Q: How can a nanobody grip a site that offers mostly hydrophobic side chains and exposed backbone? The target is the spindle assembly checkpoint component MAD1 from Vairimorpha.

Target sequence: MTSPLASITTDFENLKEYFIKYKKYITGILGYKIDLKDDKIILSSLYSFDSEDLLIFNINKENLELVNNSFASQFNNEIQIYLIKGGSVPAFLSAVTLNLFNQKTFT

Starting nanobody: QVQLVESGGGLVQAGGSLRLSCAASGSISDINTIGWYRQAPGKQREVVATSIRNFLAWYADSVKGRFTISRDNDKNTVDLQMNNLKPEDTADYYCRASKLERGSGILEYWGQGTQVTVSS

Structure prediction before any mutation:
Amino acid sequence: MTSPLASITTDFENLKEYFIKYKKYITGILGYKIDLKDDKIILSSLYSFDSEDLLIFNINKENLELVNNSFASQFNNEIQIYLIKGGSVPAFLSAVTLNLFNQKTFT
Amino acid sequence: QVQLVESGGGLVQAGGSLRLSCAASGSISDINTIGWYRQAPGKQREVVATSIRNFLAWYADSVKGRFTISRDNDKNTVDLQMNNLKPEDTADYYCRASKLERGSGILEYWGQGTQVTVSS
Repeated sequence: MTSPLASITTDFENLKEYFIKYKKYITGILGYKIDLKDDKIILSSLYSFDSEDLLIFNINKENLELVNNSFASQFNNEIQIYLIKGGSVPAFLSAVTLNLFNQKTFT
Repeated sequence: QVQLVESGGGLVQAGGSLRLSCAASGSISDINTIGWYRQAPGKQREVVATSIRNFLAWYADSVKGRFTISRDNDKNTVDLQMNNLKPEDTADYYCRASKLERGSGILEYWGQGTQVTVSS
């Protein structure tokens, strides 16, 4: 018979392993490492050249707002086409991924 | 089909406030975006604020901190609260909605517009 403390410790370790695997696979599949810090969602592309090349969304009363930092400002065309006009965050993020991939691979 | 009707425009002194309302009717399920554009005389129409699936809000830099977009699901309205108005905000304000339609892509719907005039 396991003690309550031993059961809680095992559940915690199982949860940690799950989150580690979850983050790894989601990052690899979607191409973004995603961190949640304070009122911000911070995305780092696998194809960015610089650790400061971040897409940042502020959380304001359950709505997101894209921070127009220097990195995001490089994608004004993609913002207009896919985010504002197209109304799709996933399409915008995919367009950024393609842009960065093309910069690394084909230029 | 989506029908959009704007209201709330008018004349206001600089530093004042107005609240625009856009009432949506018709086939309003699956609205992808709904928001506000404006066009000043002699200028191109520009996005002011838009709500993307009630999930992300986007604001033009010129209005950030002064304008707030909000959605009222009970009334099927999208409001634009405009504070600290400036003469540069003078324009016709248009409500825009979009839907994603299989085979057709992005369908856009526009209201007739409401005039906002900010006197100095």

A: It has to fit the former and hydrogen-bond to the latter. In the starting model, CDR2 pairs with the target's strand at Leu64 and covers its Ile79, Leu83 and Ile84, while CDR1 and CDR3 meet the target's Lys85, Gly86 and Gly87. Numbering is sequential along each chain, not an antibody scheme. All structures and binding effects here are computed, not measured.

Q: The first step mutates the binder with N54S/L56P. Asn54 grazes the target's Asn63, and Leu56 sits against its Phe57, Leu64, Leu83 and Val89. How well does this variant bind?

A: Probably far less well, and no reliable pose emerges. Proline may both vacate a hydrophobic patch and distort the strand pairing, though the serine could contribute. The starting design remains the baseline.

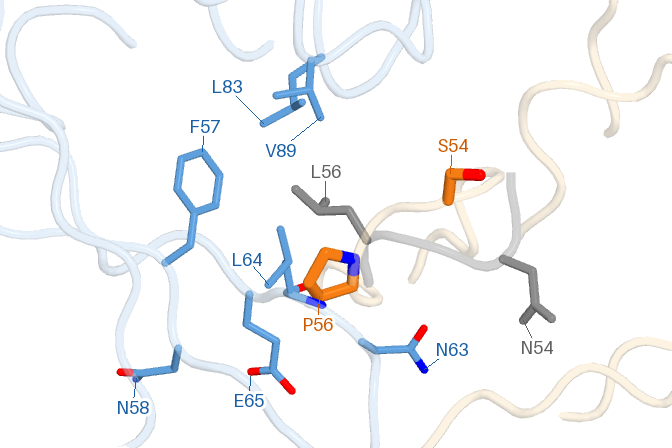
L56P/N54S laid onto the earlier pose near target Phe57, Asn63, Leu64 and Leu83, with old side chains gray, new ones orange and target residues blue. Each close-up shows one of several predicted models, with close polar atoms joined by dashes; only those that persist from model to model count as bonds in the text.

Q: Ile52 touches the target's Leu83 and Gly87, and Tyr59 lies against its Glu65. What would you anticipate from I52V/Y59L?

A: A predicted decline, so the baseline stays. The binder's placement becomes uncertain. Both side chains shrink, which may leave gaps at the interface.

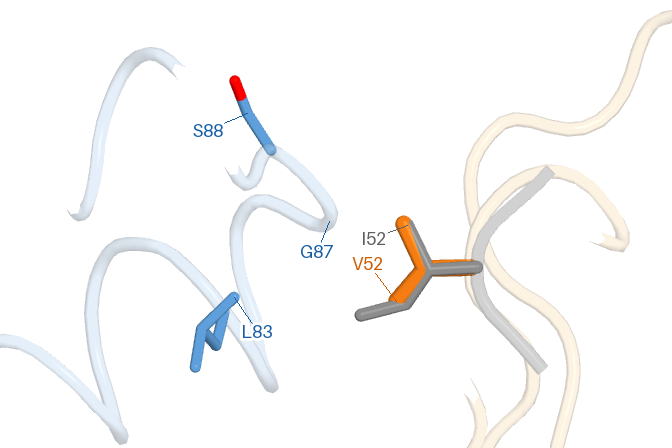
I52V beside target Leu83, Gly87 and Ser88.

Q: Asn32 hydrogen-bonds to the target's backbone at Gly86 and Gly87, and Trp58 covers its Ile79 and Ile84. Is the effect of N32T/W58V on affinity positive, negative or null?

A: Strongly negative in the prediction, with no dependable pose, and the pair is dropped. Valine probably cannot span the surface an indole ring covers, and threonine may fall short of the backbone.

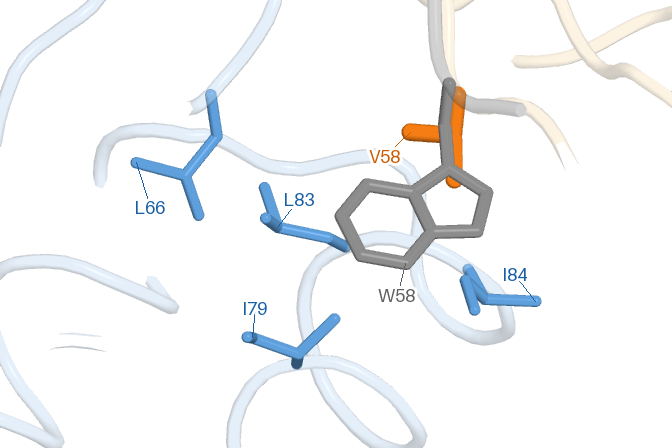
W58V near target Leu66, Ile79, Leu83 and Ile84.

Q: Phe55 contacts the target's Leu64 through both side chain and backbone, and Leu56 fills the hydrophobic patch alongside. How does binding shift with F55V/L56P?

A: It is predicted to fall sharply, leaving the baseline unchanged. Again the model cannot place the binder confidently. Proline, which has no backbone NH and suits strands poorly, is the shared suspect, though it never appears alone.

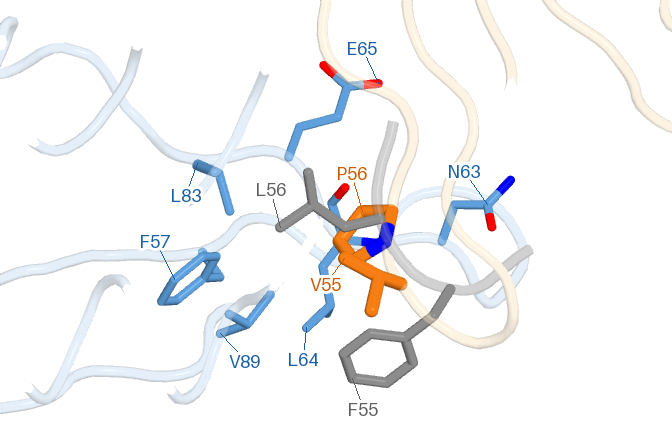
L56P/F55V laid onto the earlier pose near target Phe57, Leu64, Leu83 and Val89.

Q: Thr33 rests on the target's Gly87, and Ile106 on its Gly86. How well does the binder do after T33A/I106L?

A: Probably better, and this becomes the baseline. Ala33 only brushes the target, while Leu106 keeps the Gly86 contact. The binder's Ser98 gains a hydrogen bond to the backbone of target Lys85, and its Arg96 now leans on that lysine. Asn32 loses its bond to Gly87, and Leu56 its contact with Leu83. A smaller residue at 33 may let CDR3 settle closer, but either mutation could be responsible.

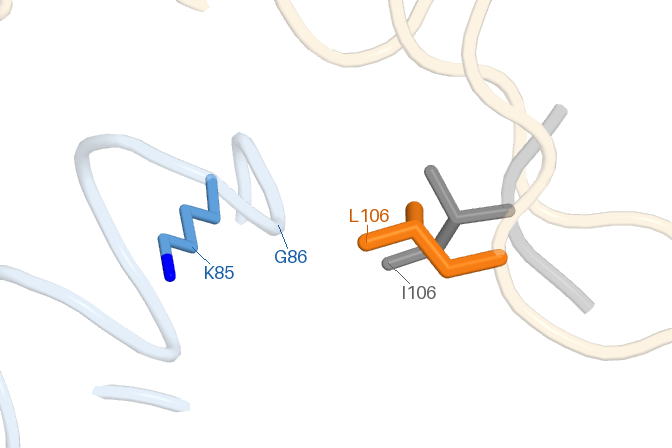
I106L beside target Lys85 and Gly86.

Q: What would you expect from I52V/S98I, given that Ile52 meets the target's Leu83 and Gly87, and Ser98 bonds to its Lys85 backbone?

A: A decline in predicted binding, so neither is kept. Val52 still reaches Gly87 but misses Leu83, although the binder's Leu56 regains that contact. Ile98 has no hydroxyl to make the hydrogen bond, and Arg96 no longer leans on Lys85. Both lost packing and lost bonding plausibly count.

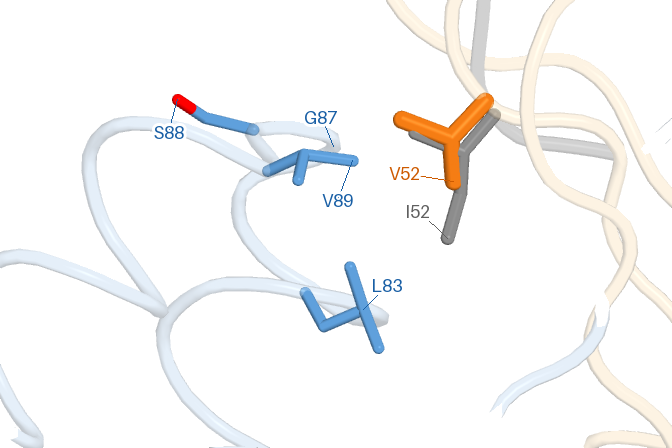
I52V near target Leu83, Gly87 and Val89.

Q: Ala57 touches the target's Asn63 and pairs with its Leu64 backbone, while Gly103 has no lasting contact. Which way does A57L/G103D move affinity?

A: The predicted effect is positive, and both join the baseline. Leu57 keeps the same partners, Asp103 makes no stable contact, and Leu56 returns to the target's Leu83. Leucine may suit the paired strand better than alanine, but an indirect effect of the aspartate is also possible.

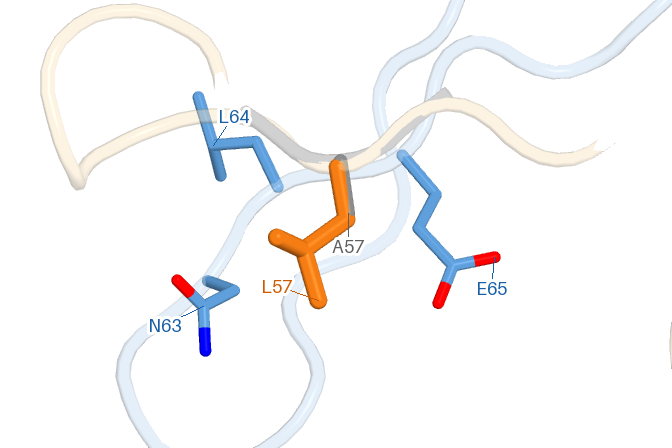
A57L beside target Asn63, Leu64 and Glu65.

Q: Ala33 now skims the target's Ile84 and Gly87, and Leu57 lies on its Asn63 while pairing with Leu64. How does binding shift if A33T/L57A restores the original residues?

A: It shifts far downward in the prediction, so the baseline holds. Thr33 rests on Gly87 again, and Ala57 keeps the strand contacts, which leaves the size of the drop unexplained. At least one of Ala33 and Leu57 appears to matter.

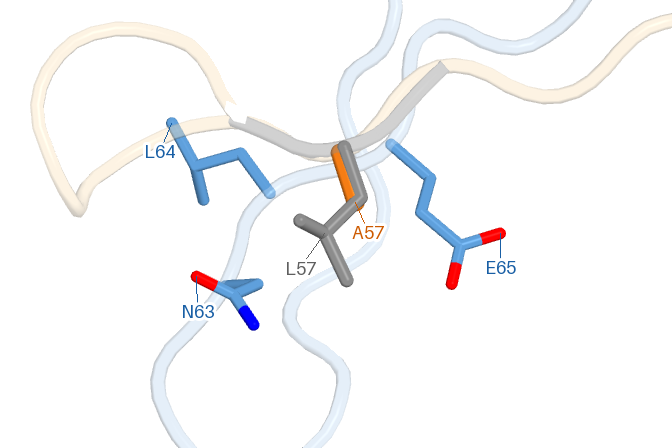
L57A beside target Asn63, Leu64 and Glu65.

Q: Arg96 leans on the target's Lys85 and bonds to its backbone, while Leu106 touches its Lys85 and Gly86. How well does R96S/L106F bind?

A: Probably less well, and it is set aside. Phe106 keeps both contacts and the binder's Asn32 gains a bond to target Gly86, but Ser96 loses touch with the target. The likelier cost is losing arginine, whose long side chain can deliver a hydrogen bond to a distant carbonyl.

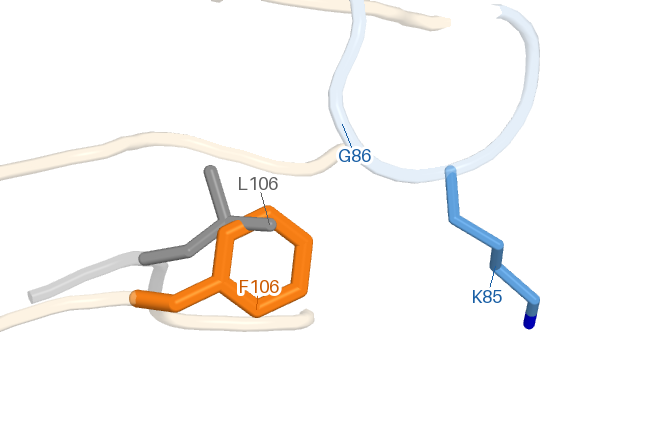
L106F beside target Lys85 and Gly86.

Q: Thr50 only grazes the target's Ile84, and Tyr59 lies against its Glu65. What do you anticipate from T50W/Y59K?

A: A large predicted decline, so the baseline stands. Trp50 presses on Ile84 and bonds to the target's backbone at Leu83 and Ile84, and Asn32 bonds to its Gly86 and Gly87. Yet Ser98 loses its bond to target Lys85, and Arg96 its packing there. Lys59 hardly meets Glu65 despite their opposite charges. The bulky ring may buy new contacts by displacing more useful ones, and the tyrosine may be missed too.

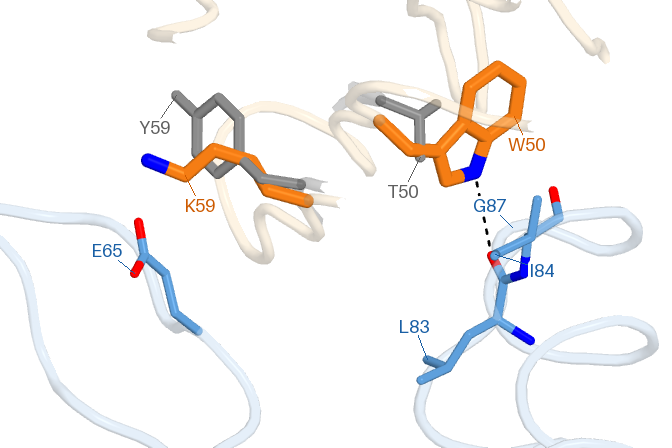
T50W/Y59K near target Glu65, Leu83, Ile84 and Gly87.

Q: Leu57 sits at the target's Asn63 and Leu64, and Trp58 spans its Leu66, Ile79 and Ile84. What is the effect of L57M/W58S?

A: Strongly negative, by prediction, and neither carries forward. Met57 preserves the strand contacts, but Ser58 merely brushes Ile84, and the binder's Tyr59 comes off target Glu65. As with valine earlier, a small residue at 58 probably leaves the hydrophobic surface uncovered.

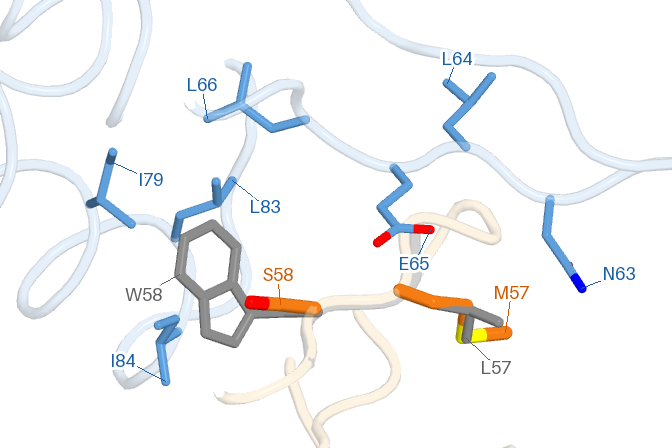
L57M/W58S near target Asn63, Leu64, Leu66, Ile79 and Ile84.

Q: With Ile52 against the target's Leu83 and Gly87, and Leu57 along its Asn63 and Leu64, how does I52W/L57Q shift binding?

A: Steeply downward in the model, which finds no trustworthy pose. The baseline is retained. Tryptophan may be too large for the space at 52, though glutamine's share is unknown.

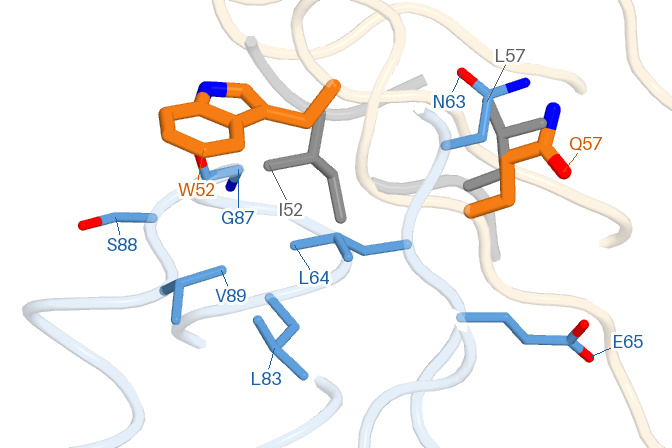
I52W/L57Q near target Asn63, Leu64, Leu83 and Gly87.

Q: Arg53 has only a glancing contact with the target's Gly87, as Asn54 does with its Asn63. How well does the binder do after R53A/N54G?

A: Probably better, making this the baseline. Both contacts remain faint, while Leu56 additionally reaches the target's Glu65. Glycine may ease the CDR2 turn, and alanine removes a long side chain that touched little, but the contacts do not separate these explanations.

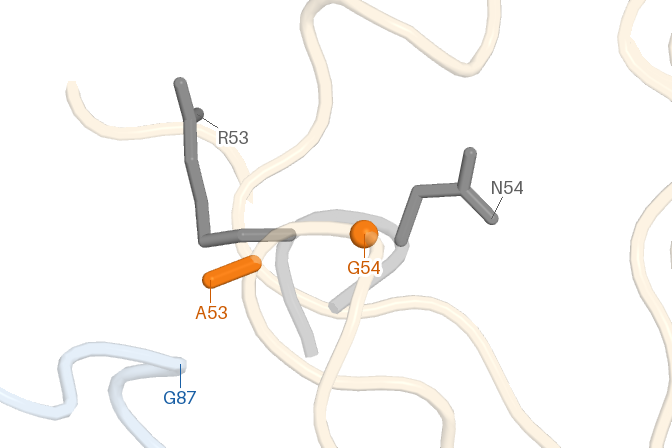
R53A/N54G near target Gly87.

Q: Neither Ser104 nor Leu107 holds a contact with the target. What would you expect from S104E/L107V?

A: Essentially no predicted change, and the baseline is kept. The new side chains also stay clear of the target, which probably explains it. The binder's Asn32 gains a bond to the target's Gly86 backbone without evident benefit.

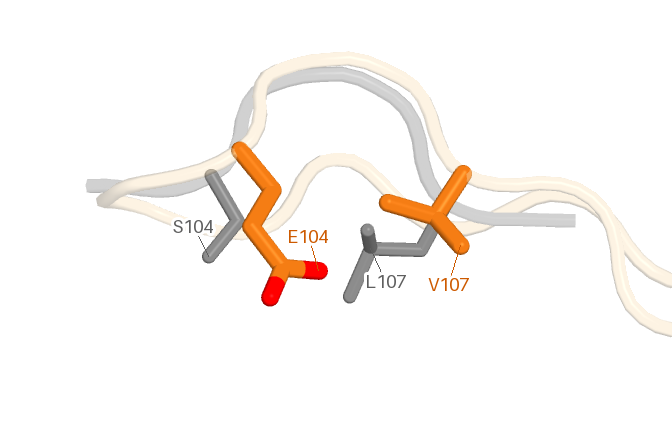
S104E/L107V, with no target residue close enough to draw.

Q: Asn32 rests on the target's Gly87, and Ile52 on its Leu83 and Gly87. Is N32R/I52Y positive, negative or null?

A: It is predicted to be strongly negative, with no credible pose, and is discarded. Both mutations add bulk near the target's glycines, where there may be little room.

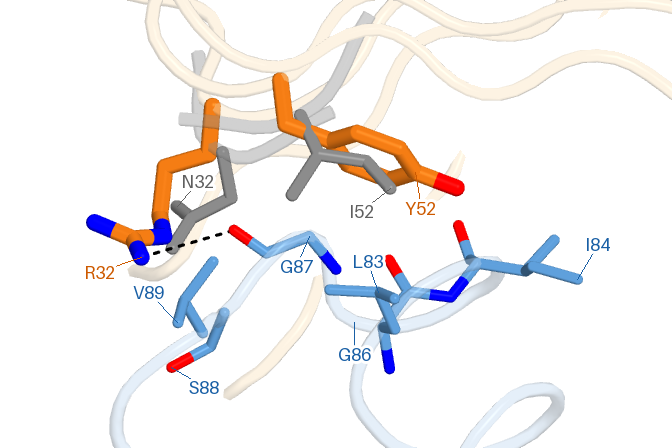
I52Y/N32R near target Leu83, Ile84, Gly86 and Gly87.

Q: Arg102, like Leu107, makes no persistent target contact. Does R102E/L107V shift binding?

A: Not appreciably in the prediction, so the baseline stays. Neither replacement engages the target, and Asn32 again gains its bond to Gly86. Even a charge reversal seems tolerated this far from the interface.

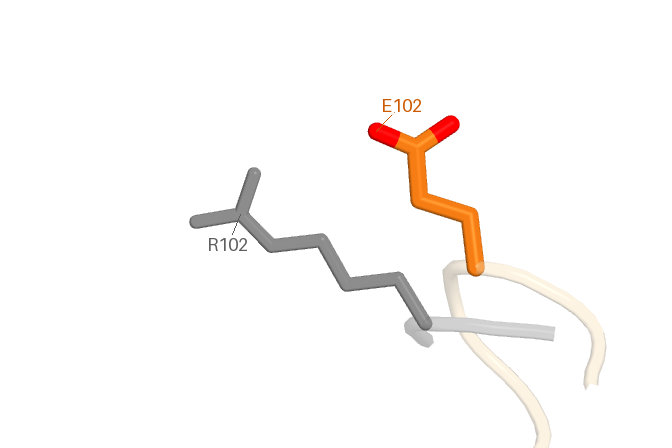
R102E, with no target residue close enough to draw.

Q: Which design comes out best overall?

A: The one carrying T33A/R53A/N54G/A57L/G103D/I106L. It has a confidently modelled interface and is predicted to bind far better than the start.

Its sequence: QVQLVESGGGLVQAGGSLRLSCAASGSISDINAIGWYRQAPGKQREVVATSIAGFLLWYADSVKGRFTISRDNDKNTVDLQMNNLKPEDTADYYCRASKLERDSGLLEYWGQGTQVTVSS

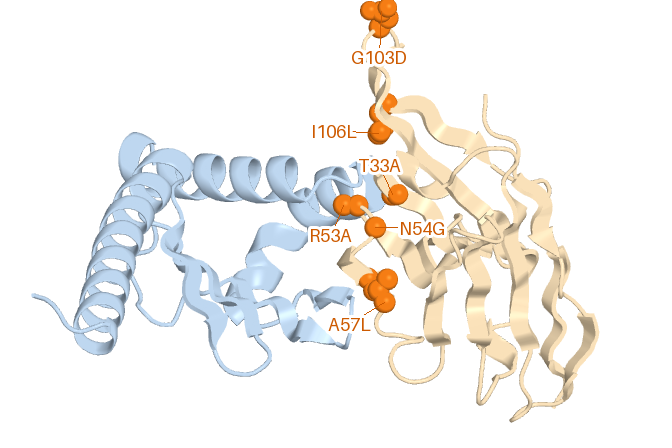
The whole final complex, with the target pale blue, the binder pale orange and side chains that differ from the start as orange spheres.

Q: So what does this target want from a binder?

A: The predictions favor a hydrophobic CDR2 strand, with Phe55 and Leu57 pairing to the target's Leu64 backbone and Leu56 covering its Phe57, Leu64 and Leu83. They favor a large aromatic at 58 over the target's Ile79 and Ile84, Tyr59 against its Glu65, and a medium-sized isoleucine at 52. Around the target's Lys85 to Gly87, they favor hydrogen-bond donors, Arg96 and Ser98, together with Asn32 and Leu106. Small residues suit binder positions 33, 53 and 54, while 102, 104 and 107 look tolerant.

Since the mutations come in pairs, individual assignments are inferences. On that basis, the predictions argue against proline at 56, shrinking 58, shrinking or enlarging 52, adding bulk at 32 or 50, and removing the donors that reach the target's Lys85 backbone.